# Mutating a minibinder against a DUF6916 domain-containing protein

The target was a DUF6916 domain-containing protein.

Target sequence: MLNNMDSIQAEQNMHIFQLQAFSEHTDTGFDIFYGDQSVGALQLLSANPAPGSTDSRHFSLIFSGQPTPHLPQCTYHFVHAMLGRFDLFIVPIGPDRQTGQMLYEAIINQ

Starting binder: MFPYSEEEVEELIKKKLPDYEIEDLVEYEGVIFVKAKKKDGDVYVRGQVYYDGDKLVVLRQEDGKVKYIVLA

Here is the predicted structure of the unmutated complex.
Amino acid sequence: MLNNMDSIQAEQNMHIFQLQAFSEHTDTGFDIFYGDQSVGALQLLSANPAPGSTDSRHFSLIFSGQPTPHLPQCTYHFVHAMLGRFDLFIVPIGPDRQTGQMLYEAIINQ
Amino acid sequence: MFPYSEEEVEELIKKKLPDYEIEDLVEYEGVIFVKAKKKDGDVYVRGQVYYDGDKLVVLRQEDGKVKYIVLA
């Protein structure tokens, strides 16, 4: 019997790269891995349409994480209860002056 | 290690990106982070200012794309 969960997960990953899918899950947590190593969690703060685009597959995500140490820019494995598993390249963009949390941005341009 | 001051980075950003206003520029954990917004839109240059031993660069995020900008 083929592994149906892997096939379902791959289809979910293709479908989840839409602005609406992420915007429904702001203020929720994502578990983050580098390879097999947990590197903590990030909270999704916002999902925003790409400037000048009407394509819902073009958007940005802002996440927050612990103030220190910051995660270097890299592709990480994300795990979310509703959105499933996927890889994202994120860039640390500096601390949030209000909260002190480190902010990260991902750009989706599928 | 990083051979530029915050003031030098600020000057370079103003020269190379005259259409942008710097909203934040901060050194944190030995890294300079910048946030600059294009004056007539919702386009940002934000992230780590990086020196690779030869060039000073920052990422520009525009129209759903990420590009390098060489500052020096």

All structures and binding changes here were computed rather than measured.

## Step 1: E29D+R46Q

The E29D+R46Q variant was predicted to engage the target about as strongly as the starting binder did. In a binder loop, the shorter D29 kept hydrogen bonds to target H70 but lost the one to target T68, along with contact to P69. On the binder's third strand, Q46 still lay against target I93 but, being uncharged, gave up the salt bridge to target E105. The starting binder remained the template, the best design so far, which only an improvement could replace.

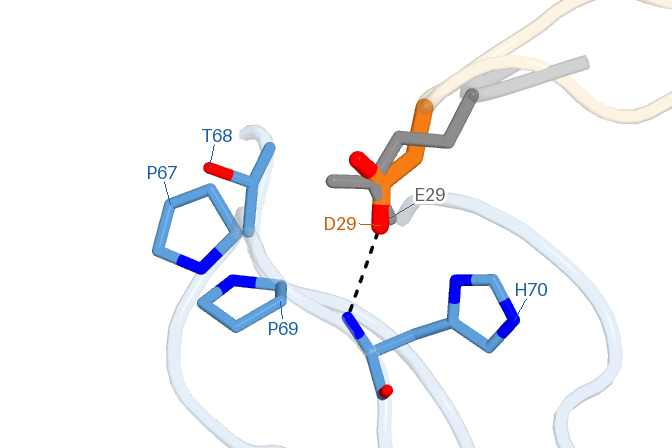
E29D near target P67, T68, P69 and H70, with the old side chain gray, the new one orange and target residues blue. In every panel, a dashed line is a polar contact in that particular model; the text goes by what most predictions agree on, which may be fewer bonds.

## Step 2: F33S+G64D

With F33S+G64D, the modelled interaction was undermined. F33, on the binder's second strand, had covered target H70, P92, I93, G94 and M102, while loop residue G64 grazed target I107 and N109. The variant could not be placed reliably. A small, polar serine probably could not replace the ring, though G64D may also have hurt.

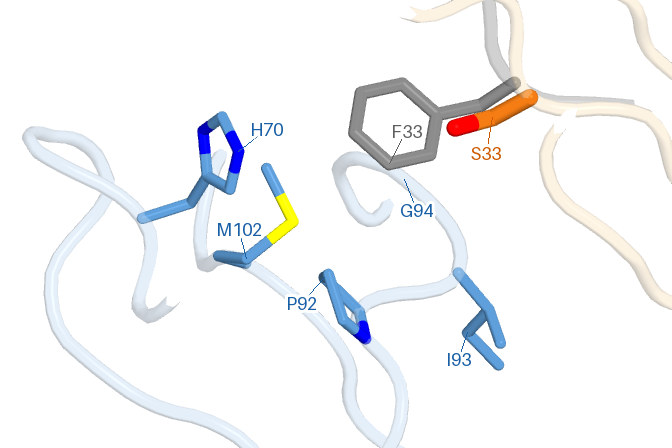
F33S laid onto the template's pose, with target H70, P92, I93, G94 and M102.

## Step 3: V43T+R46Q

For V43T+R46Q, the computed verdict was destabilizing for binding. Binder loop residue V43 had no consistent target contact, and the variant's pose was uncertain. Since R46Q had been tolerated alongside E29D, either threonine did indirect harm or E29D had offset the missing salt bridge.

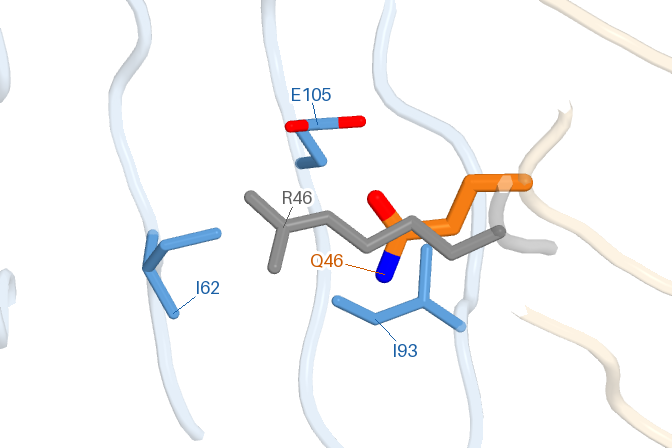
R46Q beside target I62, I93 and E105.

## Step 4: Q48H+Q61V

The predicted grip of the Q48H+Q61V variant tightened. On the binder's third strand, Q48 had only brushed target P92, whereas H48 rested against it and hydrogen-bonded to its backbone. On the fifth strand, V61 kept the contact with target I107, offering a fully nonpolar partner. Either could explain the gain, which came although binder F33 lost touch with target H70. Both mutations entered the template.

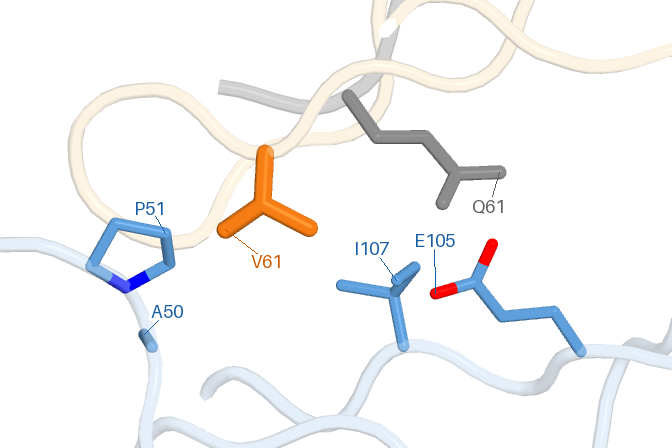
Q61V with target A50, P51, E105 and I107.

## Step 5: E29D+Y68H

My read on E29D+Y68H was a probable gain in predicted affinity. Binder D29 again dropped the hydrogen bond to target T68 and kept those to H70. On the binder's sixth strand, Y68 had skimmed target Q73 and F89, while H68 made no lasting contact. Meanwhile, binder Y50 settled against target Q73, a possible source of the benefit. Both mutations were carried forward.

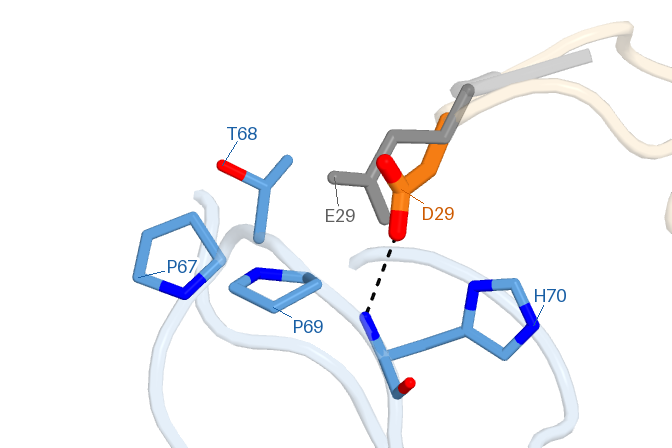
E29D beside target P67, T68, P69 and H70.

## Step 6: E6L+D29E

The E6L+D29E variant was predicted to engage the target less strongly than the template did. Position 6, in the binder's helix, had no steady contact either way. E29 regained its hydrogen bond to target T68, but binder Y50 lost both its packing and its hydrogen bond with target Q73, which may have mattered more.

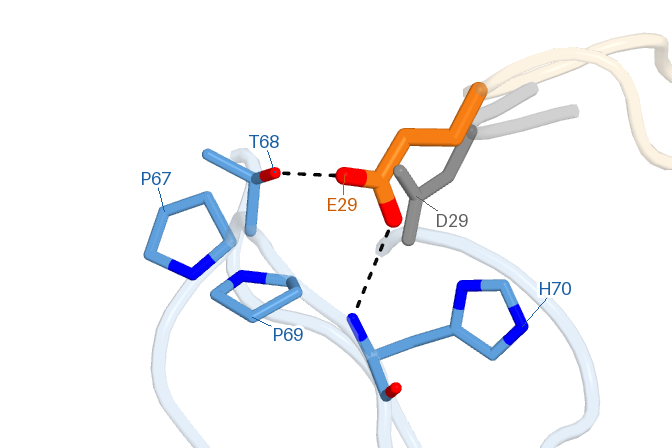
D29E beside target P67, T68, P69 and H70.

## Step 7: F33V+Y44I

Due to F33V+Y44I, the modelled interaction was severely undermined. No trustworthy pose emerged. Valine probably covered too little of target P92, I93, G94 and M102. On the binder's third strand, isoleucine also lacked the hydroxyl to reproduce Y44's hydrogen bond with target E105.

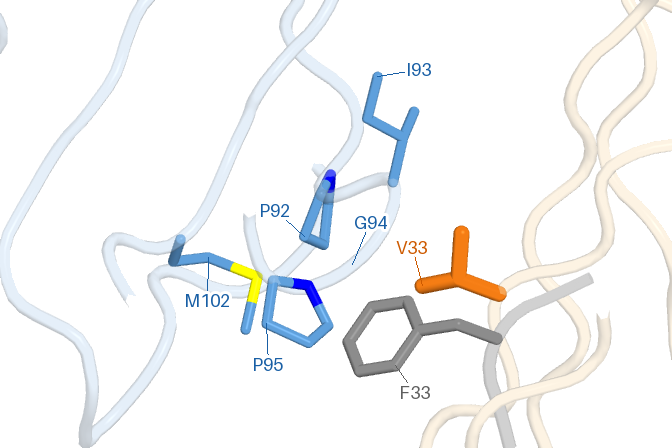
F33V laid onto the template's pose, with target P92, I93, G94, P95 and M102.

## Step 8: D24E+Y28H

D24E+Y28H was computed to be strongly destabilizing for binding. On the binder's first strand, D24 had formed a salt bridge with target R97, while Y28 had hydrogen-bonded to the backbone of target P67 and nestled among T68, P95 and M102. The variant's placement was unclear, but a longer acid and a smaller ring could each have spoiled the fit.

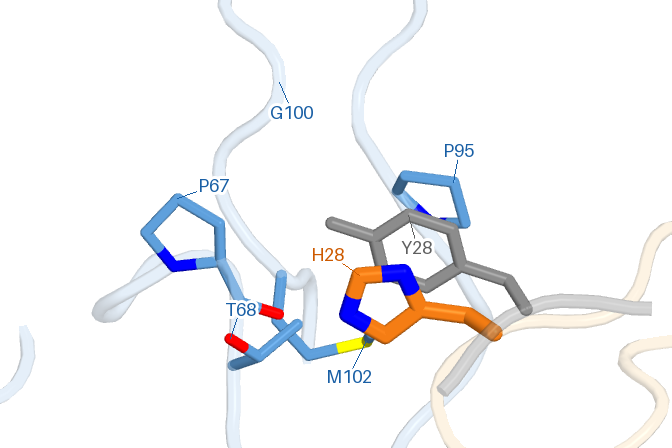
Y28H laid onto the template's pose, with target P67, T68, P95, G100 and M102.

## Step 9: V26I+R46A

The modelled grip of the V26I+R46A variant loosened. On the binder's first strand, I26 made fuller contact with target P95 than valine had. A46 still touched target I93 but lost the salt bridge to E105, and binder Y50 let go of target Q73. The added packing apparently did not cover those losses.

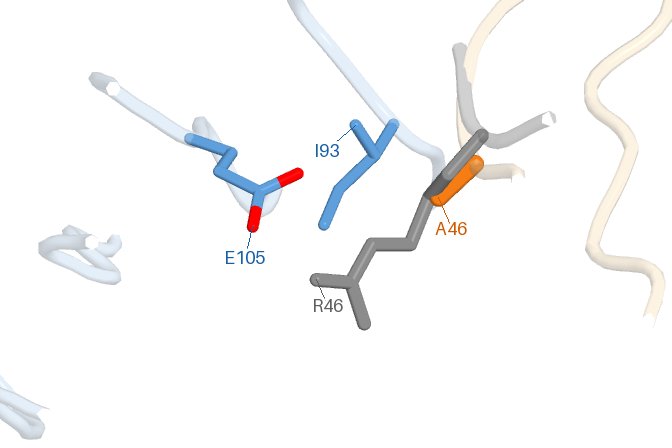
R46A with target I93 and E105.

## Step 10: D24E+D29E

I read D24E+D29E as a probable loss in predicted affinity. Both mutations preserved charge, yet binder E24 no longer formed the salt bridge to target R97, suggesting that length mattered. Binder D42 also left target P51, and binder G64 lost its backbone hydrogen bond to target N109. Hydrogen bonds from E29 to target T68 and from H48 to target P92 did not make up the difference.

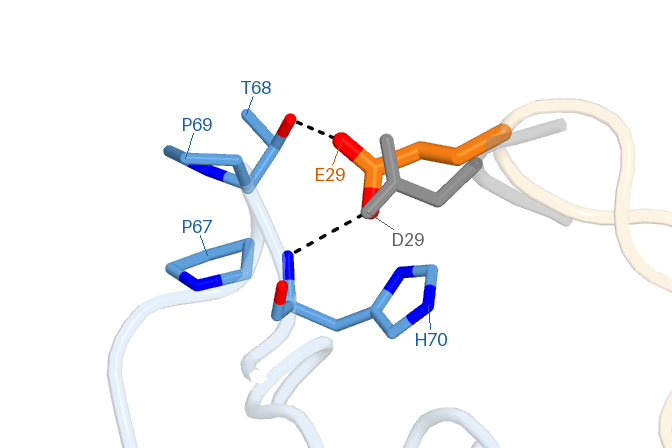
D29E near target P67, T68, P69 and H70.

## Step 11: R46E+Y50H

The R46E+Y50H variant was expected to engage the target far less strongly than the template did. Its pose was unresolved, but E46 would put a negative charge beside target E105, plausibly turning attraction into repulsion. On the binder's fourth strand, the shorter H50 may also have fallen short of target Q73.

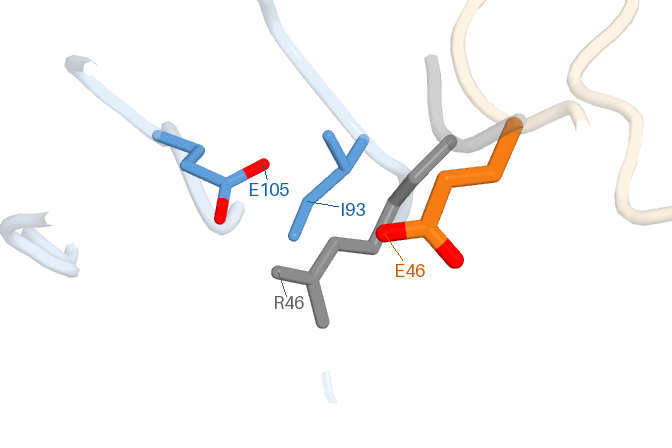
R46E with target I93 and E105.

## Step 12: F33V+V66L

With F33V+V66L, the predicted interaction was badly weakened. V66, on the binder's sixth strand, had leaned on target I107, and leucine might have crowded that spot. There was no dependable pose to check, but another loss involving F33V pointed toward a need for the binder's broad aromatic ring.

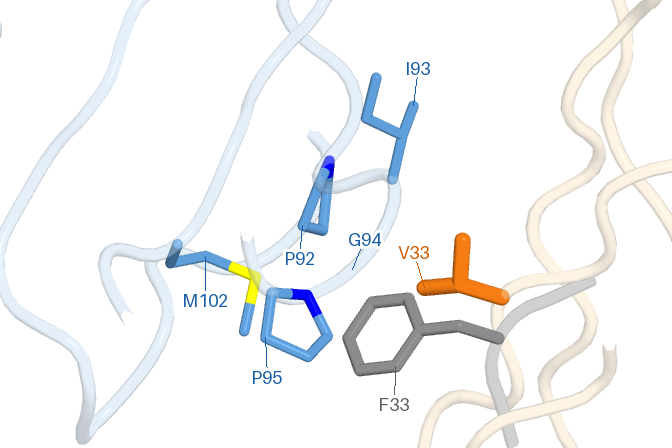
F33V overlaid on the template's pose, with target P92, I93, G94, P95 and M102.

## Step 13: Y28K+G64L

The computed verdict on Y28K+G64L was heavily destabilizing for binding. No clear binding arrangement emerged. A flexible, charged lysine probably suited target P95 and M102 poorly. Leucine may also have distorted the binder loop that hydrogen-bonded to target N109, since glycine permits backbone shapes that other residues resist.

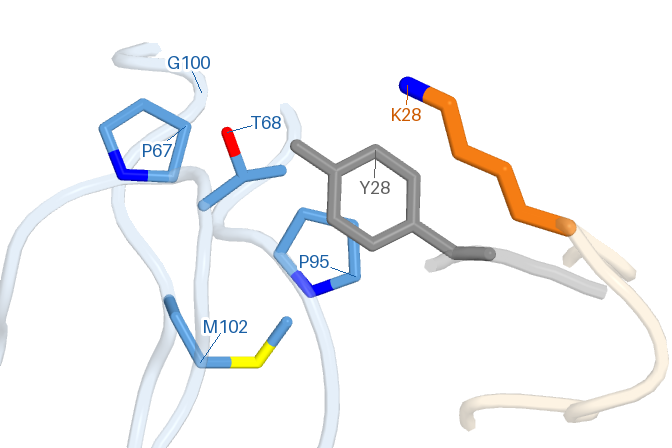
Y28K with target P67, T68, P95, G100 and M102.

## Step 14: Y28F+F33M

The predicted grip of the Y28F+F33M variant loosened sharply. Both swaps were chemically mild, yet the binder could not be positioned with confidence. F28 lacked the hydroxyl that presumably bonded to target P67, and M33 replaced a rigid, flat surface over target P92, I93 and G94 with a flexible chain. Their effects could not be separated.

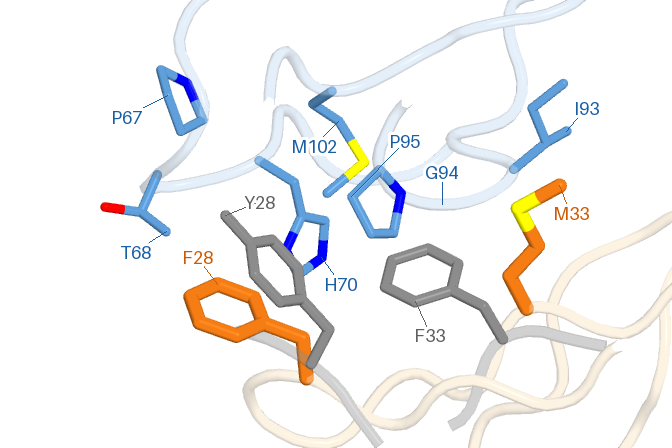
Y28F+F33M laid onto the template's pose, with target P67, T68, H70, I93, G94, P95 and M102.

## Step 15: Y28D+D29E

My read on Y28D+D29E was a likely drop in computed affinity. Binder D28 hydrogen-bonded to target H70 and still touched P95, but abandoned P67, T68 and M102. Binder E29 bonded to target T68 and H70. These polar contacts seemed a poor trade for tyrosine's reach.

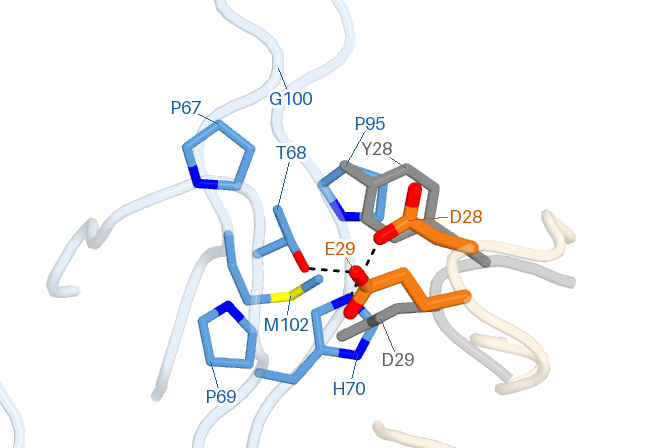
Y28D+D29E with target P67, T68, P69, H70, P95, G100 and M102.

## Step 16: D24P+D29E

The D24P+D29E variant was predicted to engage the target much less strongly than the template did. Its binding geometry was uncertain. Proline could not form a salt bridge with target R97 and, lacking a backbone NH, may have disrupted the binder's first strand. That could explain why it fared worse than D24E+D29E.

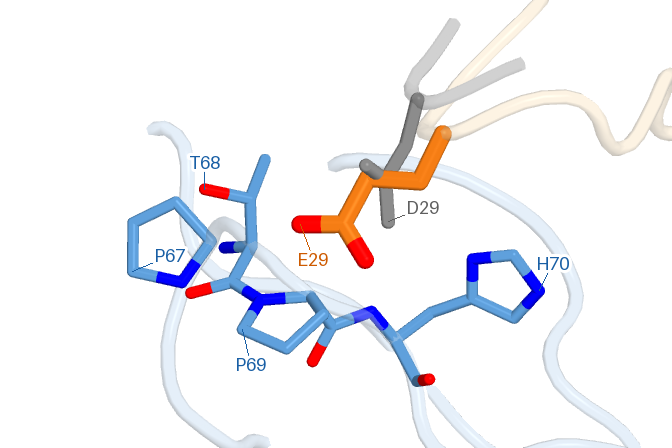
D29E laid onto the template's pose, with target P67, T68, P69 and H70.

## Step 17: D29L+G64H

Due to D29L+G64H, the computed interaction was greatly undermined. Without a reliable pose, the cause stayed open. Leucine's side chain could not hydrogen-bond to target H70, and histidine may have strained the binder loop beside target N109.

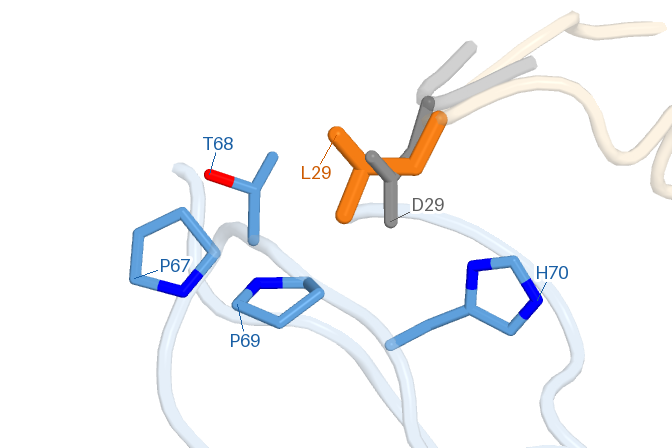
D29L laid onto the template's pose, with target P67, T68, P69 and H70.

## Step 18: Y28S+D29E

Y28S+D29E was predicted to be highly destabilizing for binding. Binder S28 retained only a glancing contact with target M102. Binder Y44 lost its hydrogen bond to target E105, and binder Y50 parted from target Q73. Although E29 reached target P69 and binder V26 met target P95, the wider losses suggested that Y28 had helped seat the whole sheet.

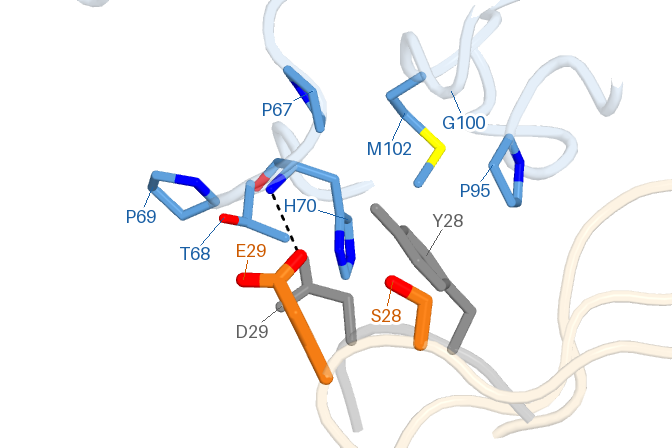
Y28S+D29E with target P67, T68, P69, H70, P95, G100 and M102.

## Step 19: E11K+V43Y

The modelled grip of the E11K+V43Y variant tightened greatly. Neither binder position, 11 in the helix or 43 in a loop, made steady target contact before or after, so the contacts did not explain the gain. A change in overall charge, or firmer support for neighboring binder residues D42 and Y44, was possible but untested. Both mutations were kept.

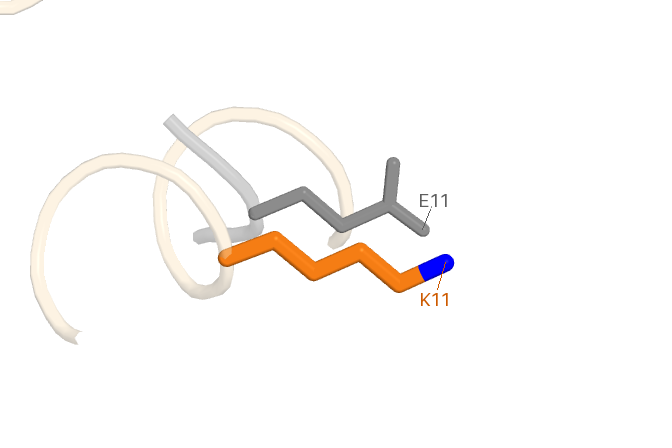
E11K, with no target residue close enough to be drawn.

## What this target wants from a binder

The best design came from step 19 and carried E11K+E29D+V43Y+Q48H+Q61V+Y68H. It was predicted to bind far better than the starting binder, with a confidently modelled interface.

Final binder: MFPYSEEEVEKLIKKKLPDYEIEDLVEYDGVIFVKAKKKDGDYYVRGHVYYDGDKLVVLRVEDGKVKHIVLA

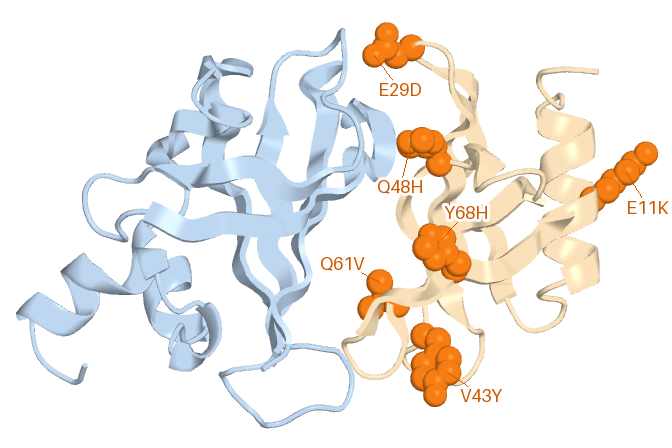
The final complex, with the target pale blue, the binder pale orange and side chains that differ from the start as orange spheres.

The predictions favored two aromatic anchors on the binder: F33 over target P92, I93, G94 and M102, and Y28 against target T68, P95 and M102, with a hydrogen bond to the P67 backbone. Around them, they favored short acids at binder positions 24 and 29, facing target R97 and H70 respectively. Binder R46 and Y44 paired with target E105, and binder Y50 with target Q73. Nonpolar binder residues added packing, L59 against target F89 and V61 and V66 against target I107, while the backbone of binder G64 bonded to target N109.

They disfavored variants that replaced either anchor or G64, lengthened the acids, put proline at 24, or put alanine or glutamate at 46. Because mutations always came in pairs, these preferences remained inferences. The largest predicted gain came from K11 and Y43 together, so binder positions outside the contact surface also deserved attention.